# Sequence changes in a minibinder against Bacteroidota acylphosphatase

Target, acylphosphatase from Bacteroidota: MKKCVMIIIEGKVQGVGFRYSALKKANEMGIKGFVRNKEDGSVYLEIEGEPELIEQFTEWCWRGPSWALVEKVNCQTIPHANFTSFVIR

Starting binder: MKITKKKSKKINGESFIAFILDGIEYELQQNPTKDGAFVKIIDNEGNSVAIRIKDIKLYKKLFDELVELLKQ

Predicted structure:
Amino acid sequence: MKKCVMIIIEGKVQGVGFRYSALKKANEMGIKGFVRNKEDGSVYLEIEGEPELIEQFTEWCWRGPSWALVEKVNCQTIPHANFTSFVIR
Amino acid sequence: MKITKKKSKKINGESFIAFILDGIEYELQQNPTKDGAFVKIIDNEGNSVAIRIKDIKLYKKLFDELVELLKQ
Repeated sequence: MKKCVMIIIEGKVQGVGFRYSALKKANEMGIKGFVRNKEDGSVYLEIEGEPELIEQFTEWCWRGPSWALVEKVNCQTIPHANFTSFVIR
Repeated sequence: MKITKKKSKKINGESFIAFILDGIEYELQQNPTKDGAFVKIIDNEGNSVAIRIKDIKLYKKLFDELVELLKQ
């Protein structure tokens, strides 16, 4: 049974390779969805996959890539989107 | 006020304690790093917010006080 969540990541998270790192991590884990930068400086994701893998990915978001400094992670369950790939938007 | 202690867990190799206070779950990083400590709040629908607390001295003091309360 899949779970789908939206994630908002705040901190020093843009311009540090976060989107590329998220793409790499999602592909390693088999998670589908997308990642994008928002104008307010945050990183926004919607991800879908096995519940345990969604939890692990969300926990990884606390670390992010080495140059990131994550200050806040907001995660909310959303309706299934049936993503077929993971992309940077 | 009702506190229920939950099983400790590891997240990304870091130890966390967990408890429920008045229906809200809290997960607190046991050993802060130089960048602070992760604190996560989870509502009864599974939505969550996690925040990094940067004041390590204050965090350790509050963490120790909480651990003492949980022993009761």

All complexes were modelled, and all binding outcomes were predicted from them rather than measured.

## 1. Positions 11, 30 and 50

Together, Ile11→Lys, Gln30→Phe and Ala50→Ser were predicted to be highly detrimental to binding relative to the starting binder, the initial template. Ile11 had rested against target Glu59, and Ala50 against target Trp62 while pairing backbones with Val73; Gln30 had no stable contact. The candidate could not be placed reliably on the target, and no single change could be blamed.

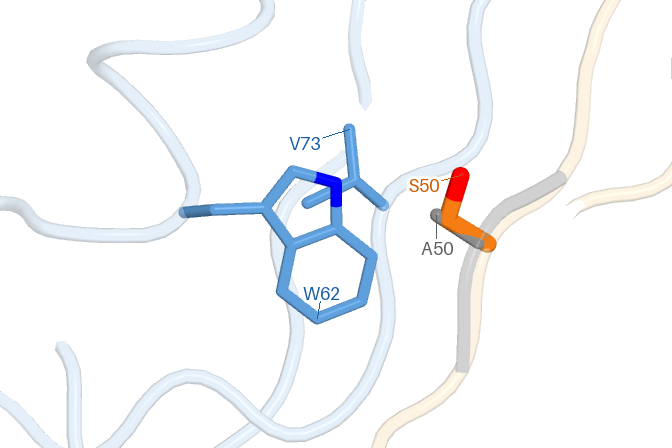
Ala50→Ser beside target Trp62 and Val73, with the old side chain gray, the new one orange and target residues blue. Throughout, dashed lines are the polar contacts of just the one model drawn; some don't hold up in repeat predictions, and the text doesn't count them.

## 2. Positions 9, 52 and 54

With Lys9→Arg, Arg52→Ser and Lys54→Asn, predicted affinity was far lower than the template's. Arg9 kept the salt bridge to target Glu55 and added one to Glu59. Ser52 retained backbone pairing with target Glu71 but lost arginine's packing against Trp62 and its hydrogen bonds to the Trp62 and Val70 backbones, while Asn54 gave up a salt bridge to target Glu71. These losses probably outweighed the gain.

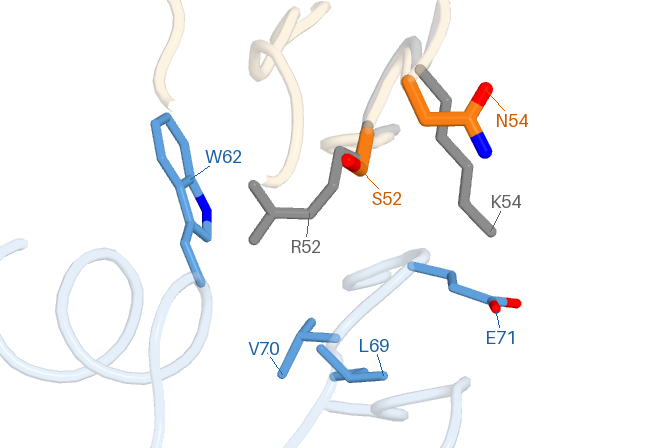
Arg52→Ser and Lys54→Asn with target Trp62, Leu69, Val70 and Glu71.

## 3. Position 38

Phe38→Tyr gave a worse predicted binder. Both rings lay against target Trp62. Elsewhere, binder Ile51 gained contact with target Lys72, and Arg52 lost its hydrogen bond to the target's Trp62 backbone. The added hydroxyl may have been awkward to accommodate, but the contacts offered no clear explanation.

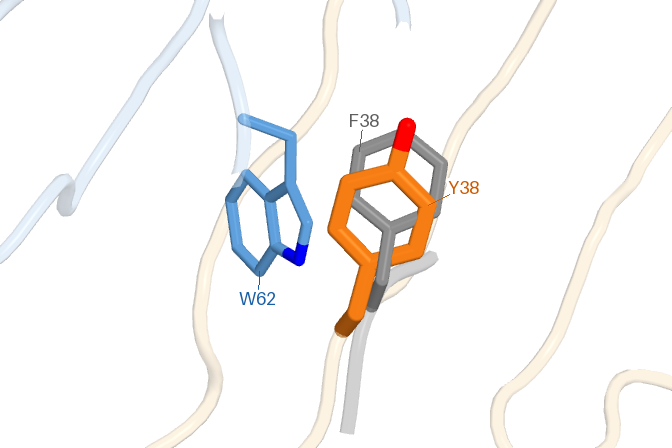
Phe38→Tyr beside target Trp62.

## 4. Positions 12, 38 and 50

The candidate with Asn12→Gln, Phe38→Met and Ala50→Leu was expected to bind about as well as the template, which was retained. Met38 and Leu50 preserved nonpolar contact with target Trp62, and Leu50 also packed against Val73. Gln12 lost the hydrogen bond to the target's Glu59 backbone but bonded to Arg63. Binder Lys40 gained a salt bridge to target Glu55, whereas Arg52 lost its bond to Trp62, so gains and losses may have cancelled.

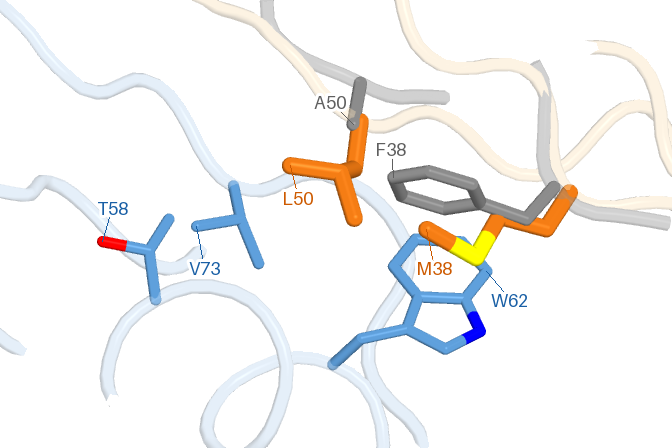
Ala50→Leu and Phe38→Met with target Thr58, Trp62 and Val73.

## 5. Position 54

The binder carrying Lys54→Glu underperformed the template in predicted binding. A salt bridge from this loop to target Glu71 gave way to two neighbouring negative charges. Repulsion was the likely cause, and a new salt bridge between binder Glu14 and target Arg63 did not make up for it.

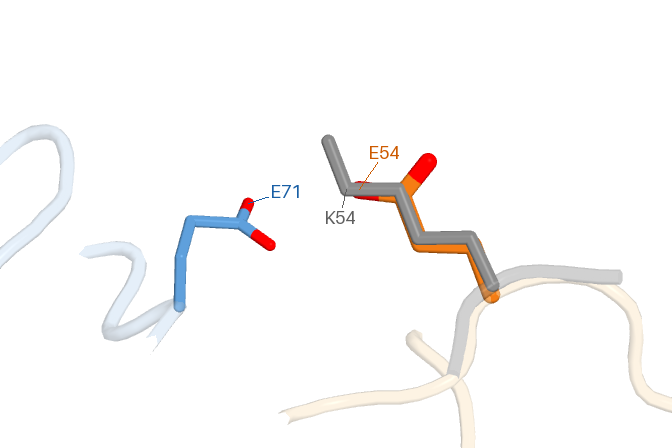
Lys54→Glu beside target Glu71.

## 6. Positions 11, 50 and 52

For Ile11→Met, Ala50→Lys and Arg52→Gln, modelled binding deteriorated sharply. The original residues had contacted target Glu59, Trp62, Val70, Glu71 and Val73, but the candidate had no dependable binding geometry. A long, charged lysine may have fitted poorly against the target's tryptophan, although its effect was not isolated.

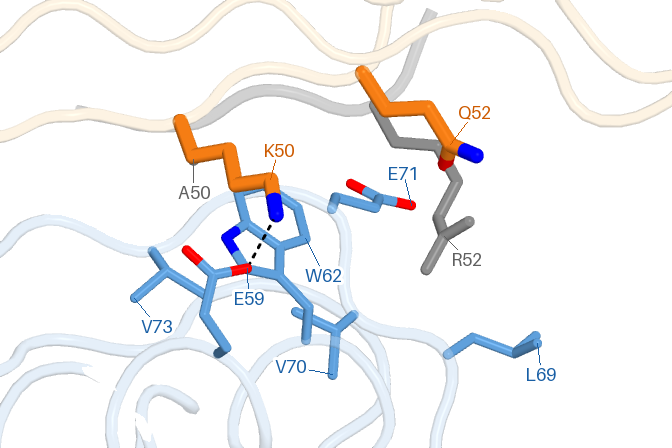
Ala50→Lys and Arg52→Gln with target residues including Trp62, Val70, Glu71 and Val73.

## 7. Position 57

Lys57→Glu was predicted to benefit binding, and this candidate became the template. Neither residue at this position in the binder's helix made lasting contact with the target. However, binder Ile11, Phe16 and Lys40 now gathered against target Trp62, while Arg52 lost its hydrogen bond to that residue. The benefit was presumably indirect; the contacts did not show how the charge reversal produced it.

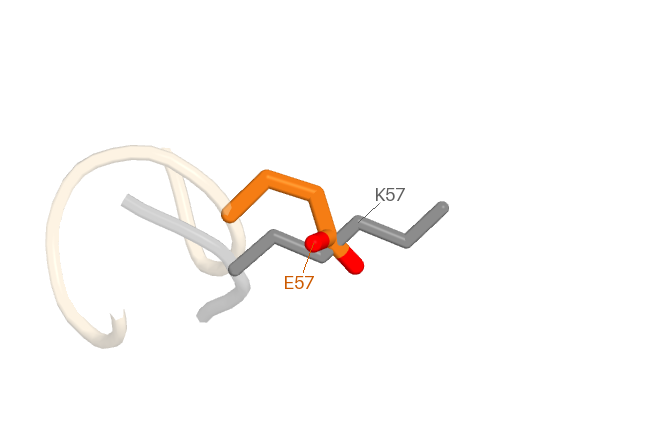
Lys57→Glu, with no target residue near enough to draw.

## 8. Position 35

With Asp35→Ser, computed affinity was lower than that of the new template. Asp35, in a binder loop, had leaned against target Leu69, whereas serine made no persistent contact. The shorter side chain probably could not reach.

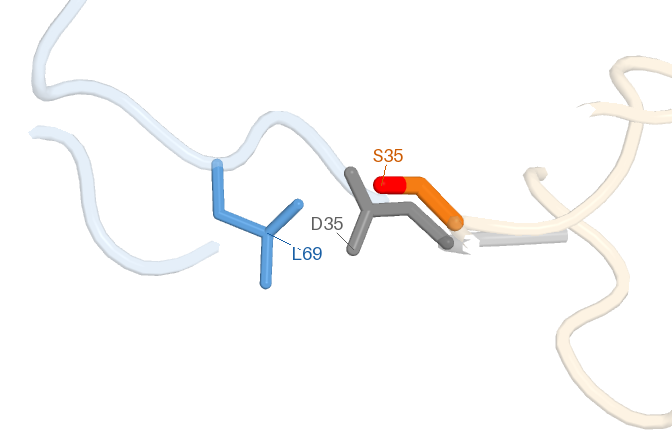
Asp35→Ser near target Leu69.

## 9. Positions 35, 49 and 52

Asp35→Glu, Val49→Ile and Arg52→Gly gave a far worse predicted binder. The template had touched target Leu69 through Asp35, Lys72 through Val49, and Val70 and Glu71 through Arg52; no credible complex emerged for the candidate. Glycine, which lacks a side chain and tends to loosen strands, was a plausible but unproven cause.

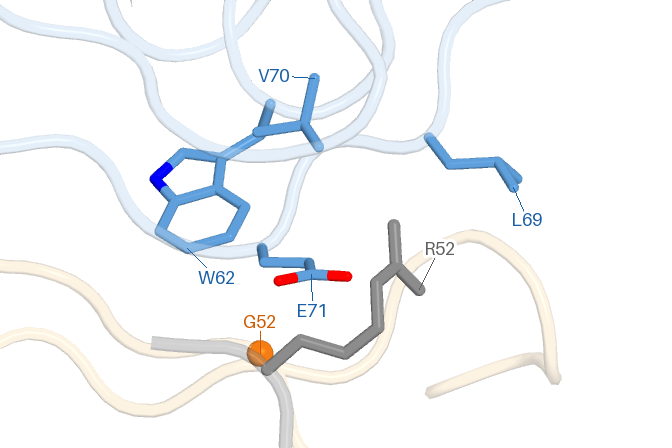
Arg52→Gly with target Trp62, Leu69, Val70 and Glu71.

## 10. Positions 38, 46 and 47

The candidate with Phe38→Asp, Gly46→Tyr and Asn47→Leu was expected to bind much more weakly. Phe38 had packed against target Trp62 and Val70, Gly46 had grazed target Lys3, and Asn47 had engaged target Gln76 and the Thr77 backbone. The candidate's placement was uncertain. Putting a charge against a nonpolar patch may have contributed, as may either other change.

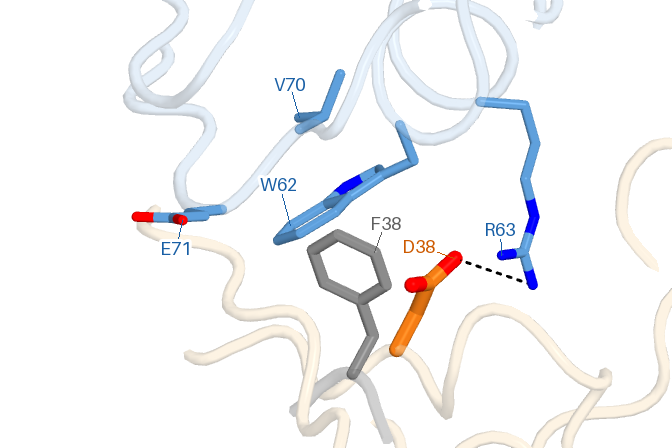
Phe38→Asp with target Trp62, Arg63, Val70 and Glu71.

## 11. Positions 12, 45 and 47

Carrying Asn12→Tyr, Glu45→His and Asn47→Ser, the binder fell short of the template in predicted binding. Tyr12 lay across target Glu59, Trp60 and Arg63 without asparagine's hydrogen bonds. Ser47 lost the bond to the target's Thr77 backbone, and His45 lost a faint contact with that residue. Binder Gly46 gained backbone bonds to Thr77, apparently too little to replace those of the asparagines.

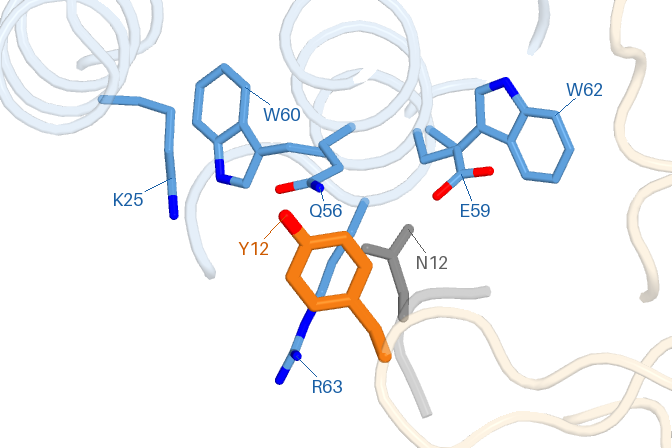
Asn12→Tyr with target residues including Glu59, Trp60 and Arg63.

## 12. Position 11

For Ile11→Met, binding was predicted to deteriorate. Methionine still touched target Glu59 but no longer Trp62, which also lost contact with binder Phe16. The branched, more rigid isoleucine probably held this nonpolar cluster together better.

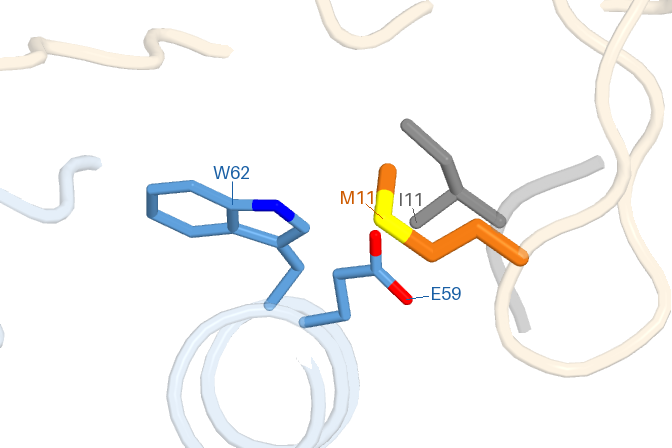
Ile11→Met with target Glu59 and Trp62.

## 13. Position 38

Applied to the template, Phe38→Leu was predicted to be strongly detrimental to binding. Leucine kept contact with target Trp62 but not Val70, and binder Ile11, Phe16 and Lys40 all disengaged from Trp62. Since methionine had been tolerated in candidate 4, leucine's shorter, forked shape was a likelier cause than the missing ring alone.

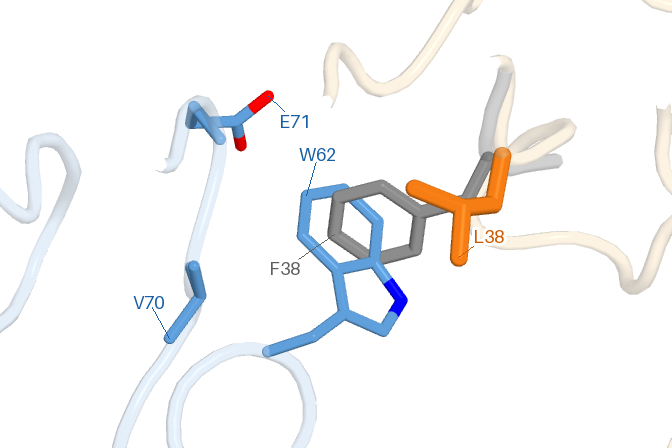
Phe38→Leu with target Trp62, Val70 and Glu71.

## 14. Positions 47, 49 and 50

With Asn47→Gln, Val49→Thr and Ala50→Gly, modelled affinity was far lower. Gln47 lost the hydrogen bond to target Thr77, although Thr49 added one to target Asn74. Gly50 kept its backbone pairing with target Val73, but neither it nor binder Lys40 packed against Trp62. Reduced packing and a more flexible strand may both have mattered.

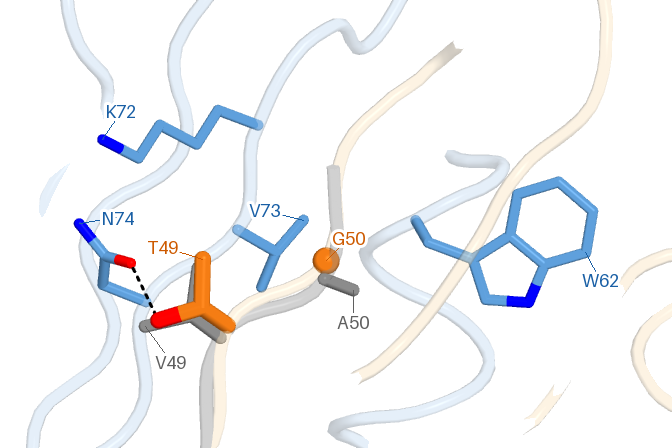
Ala50→Gly and Val49→Thr with target Trp62, Lys72, Val73 and Asn74.

## 15. Position 9

Lys9→Gln yielded a much poorer predicted binder. Lys9, on the binder's first strand, had formed salt bridges with Glu55 and Glu59 on the target helix, while neutral glutamine held no stable contact. This single change suggested that the acidic patch needed a positive partner.

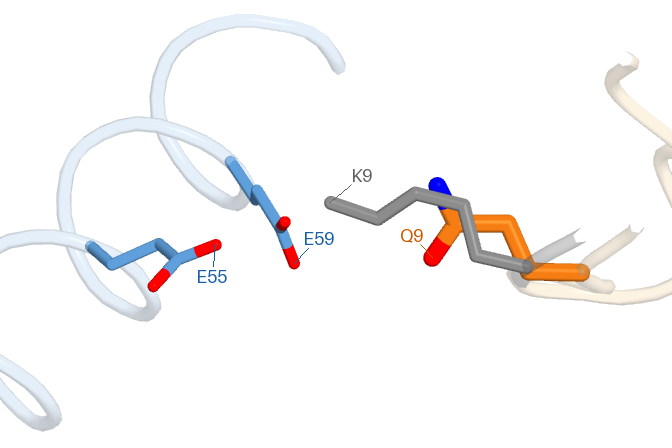
Lys9→Gln with target Glu55 and Glu59.

## 16. Position 52

The Arg52→Pro candidate was expected to bind far less well. Arg52 had hydrogen-bonded to the backbones of target Val70 and Glu71, and its replacement left no trustworthy model of the complex. Proline lacks both the backbone amide hydrogen and arginine's reach, so it probably disrupted the strand pairing.

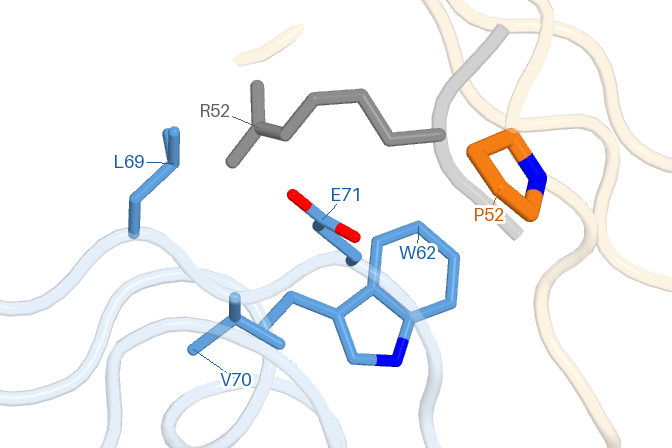
Arg52→Pro laid onto the earlier design's pose, with target Trp62, Leu69, Val70 and Glu71.

## 17. Positions 38, 40 and 49

The binder carrying Phe38→Met, Lys40→Arg and Val49→Asp outperformed the template in predicted binding and replaced it. Met38 stayed against target Trp62 but left Val70. Arg40 also kept its Trp62 contact and added salt bridges to target Glu55 and Glu59, as binder Lys9 released Glu55. Asp49 traded packing against target Lys72 for a hydrogen bond to Asn74, and binder Ser48 and Arg52 gained bonds to target Asn74 and Trp62, respectively. Arginine plausibly suited a site where acids adjoin an aromatic ring, but credit could not be assigned to one change.

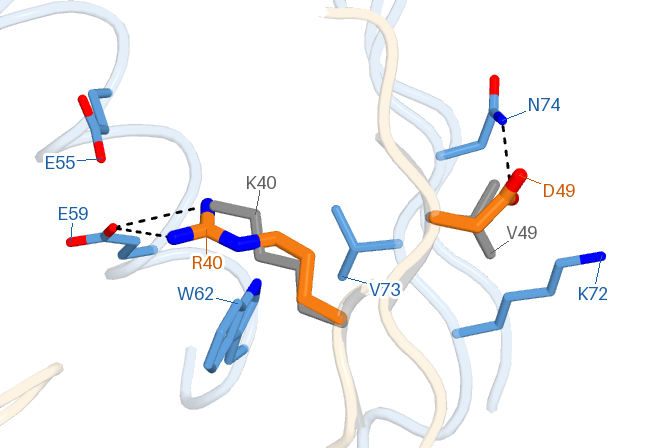
Lys40→Arg and Val49→Asp with target residues including Glu55, Glu59, Trp62, Lys72 and Asn74.

## 18. Positions 38, 40 and 50

For Met38→Phe, Arg40→Met and Ala50→Ser, computed binding deteriorated greatly from the new template. All three new residues touched target Trp62, but Met40 could not form the salt bridges to target Glu55 and Glu59, and binder Arg52 lost its bond to Trp62. The missing charge probably contributed, as may the polar Ser50, which also appeared in candidate 1.

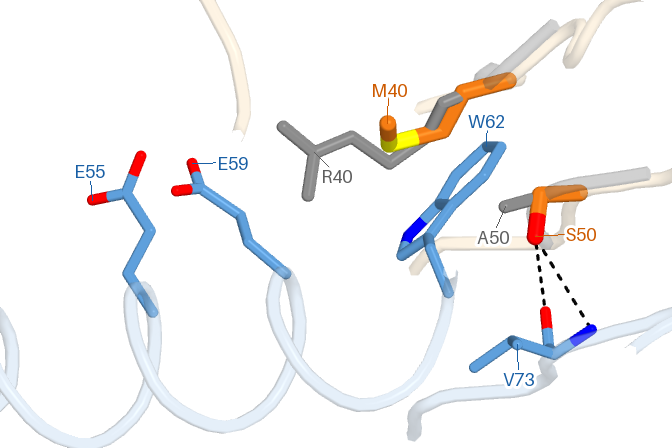
Ala50→Ser and Arg40→Met with target Glu55, Glu59, Trp62 and Val73.

## 19. Position 35

Asp35→Asn was predicted to be detrimental to binding. Both residues only brushed target Leu69. Elsewhere, binder Asn12 lost its backbone hydrogen bond to target Arg63, and Asp49 gained packing against target Asn74. The local contacts did not account for the decline.

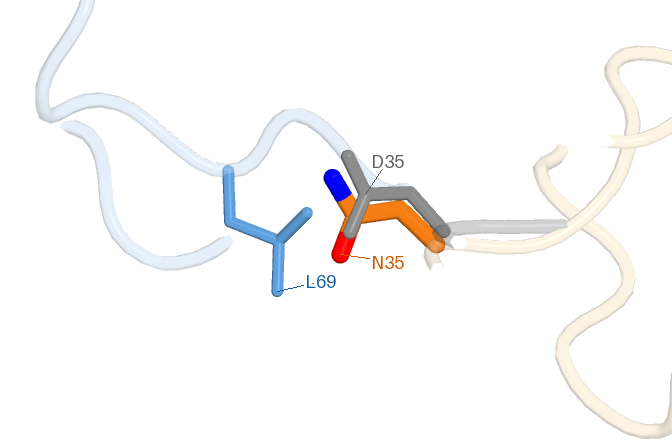
Asp35→Asn near target Leu69.

## Final design and target preferences

Candidate 17 was the best overall, carrying Phe38→Met, Lys40→Arg, Val49→Asp and the earlier Lys57→Glu. It was predicted to bind far better than the starting binder, with a confidently modelled interface.

Final binder: MKITKKKSKKINGESFIAFILDGIEYELQQNPTKDGAMVRIIDNEGNSDAIRIKDIELYKKLFDELVELLKQ

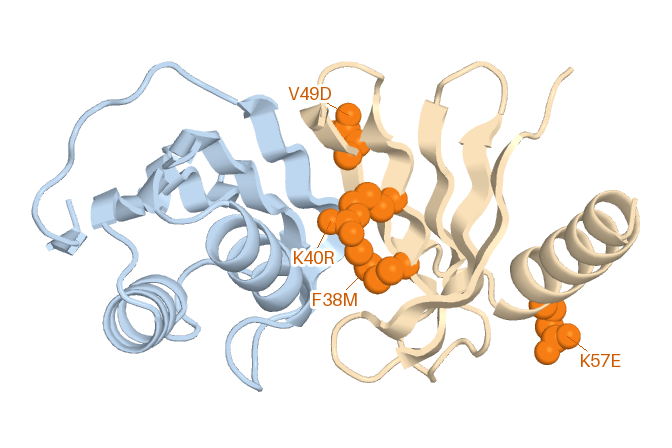
The final complex, with the target pale blue, the binder pale orange and side chains that differ from the start as orange spheres.

The predictions favored a binder strand pairing through the backbones of Ser48, Ala50 and Arg52 with target Cys75, Val73 and Glu71. Binder Asn47, Asp49 and Arg52 added hydrogen bonds along this strand, and Asn12 bonded to the target helix. Proline at binder position 52 was strongly disfavored, as was every combination that removed Arg52.

Around target Trp62, they favored closely fitting nonpolar side chains: Ile11, Phe16, methionine or phenylalanine at 38, and alanine at 50, where leucine was tolerated in one combination. Nonpolar character alone was insufficient, since Met11, Leu38 and Tyr38 each weakened predicted binding. Serine, lysine or glycine at 50 and aspartate at 38 appeared only in unfavorable combinations.

They also favored positive charge opposite the target's acids, with binder Lys9 and Arg40 facing the Glu55–Glu59 patch and Lys54 facing Glu71. Candidates that removed or reversed these charges all fared worse. At the binder's periphery, the predictions preferred aspartate at 35 and glutamate at 57, for reasons the contacts did not fully explain.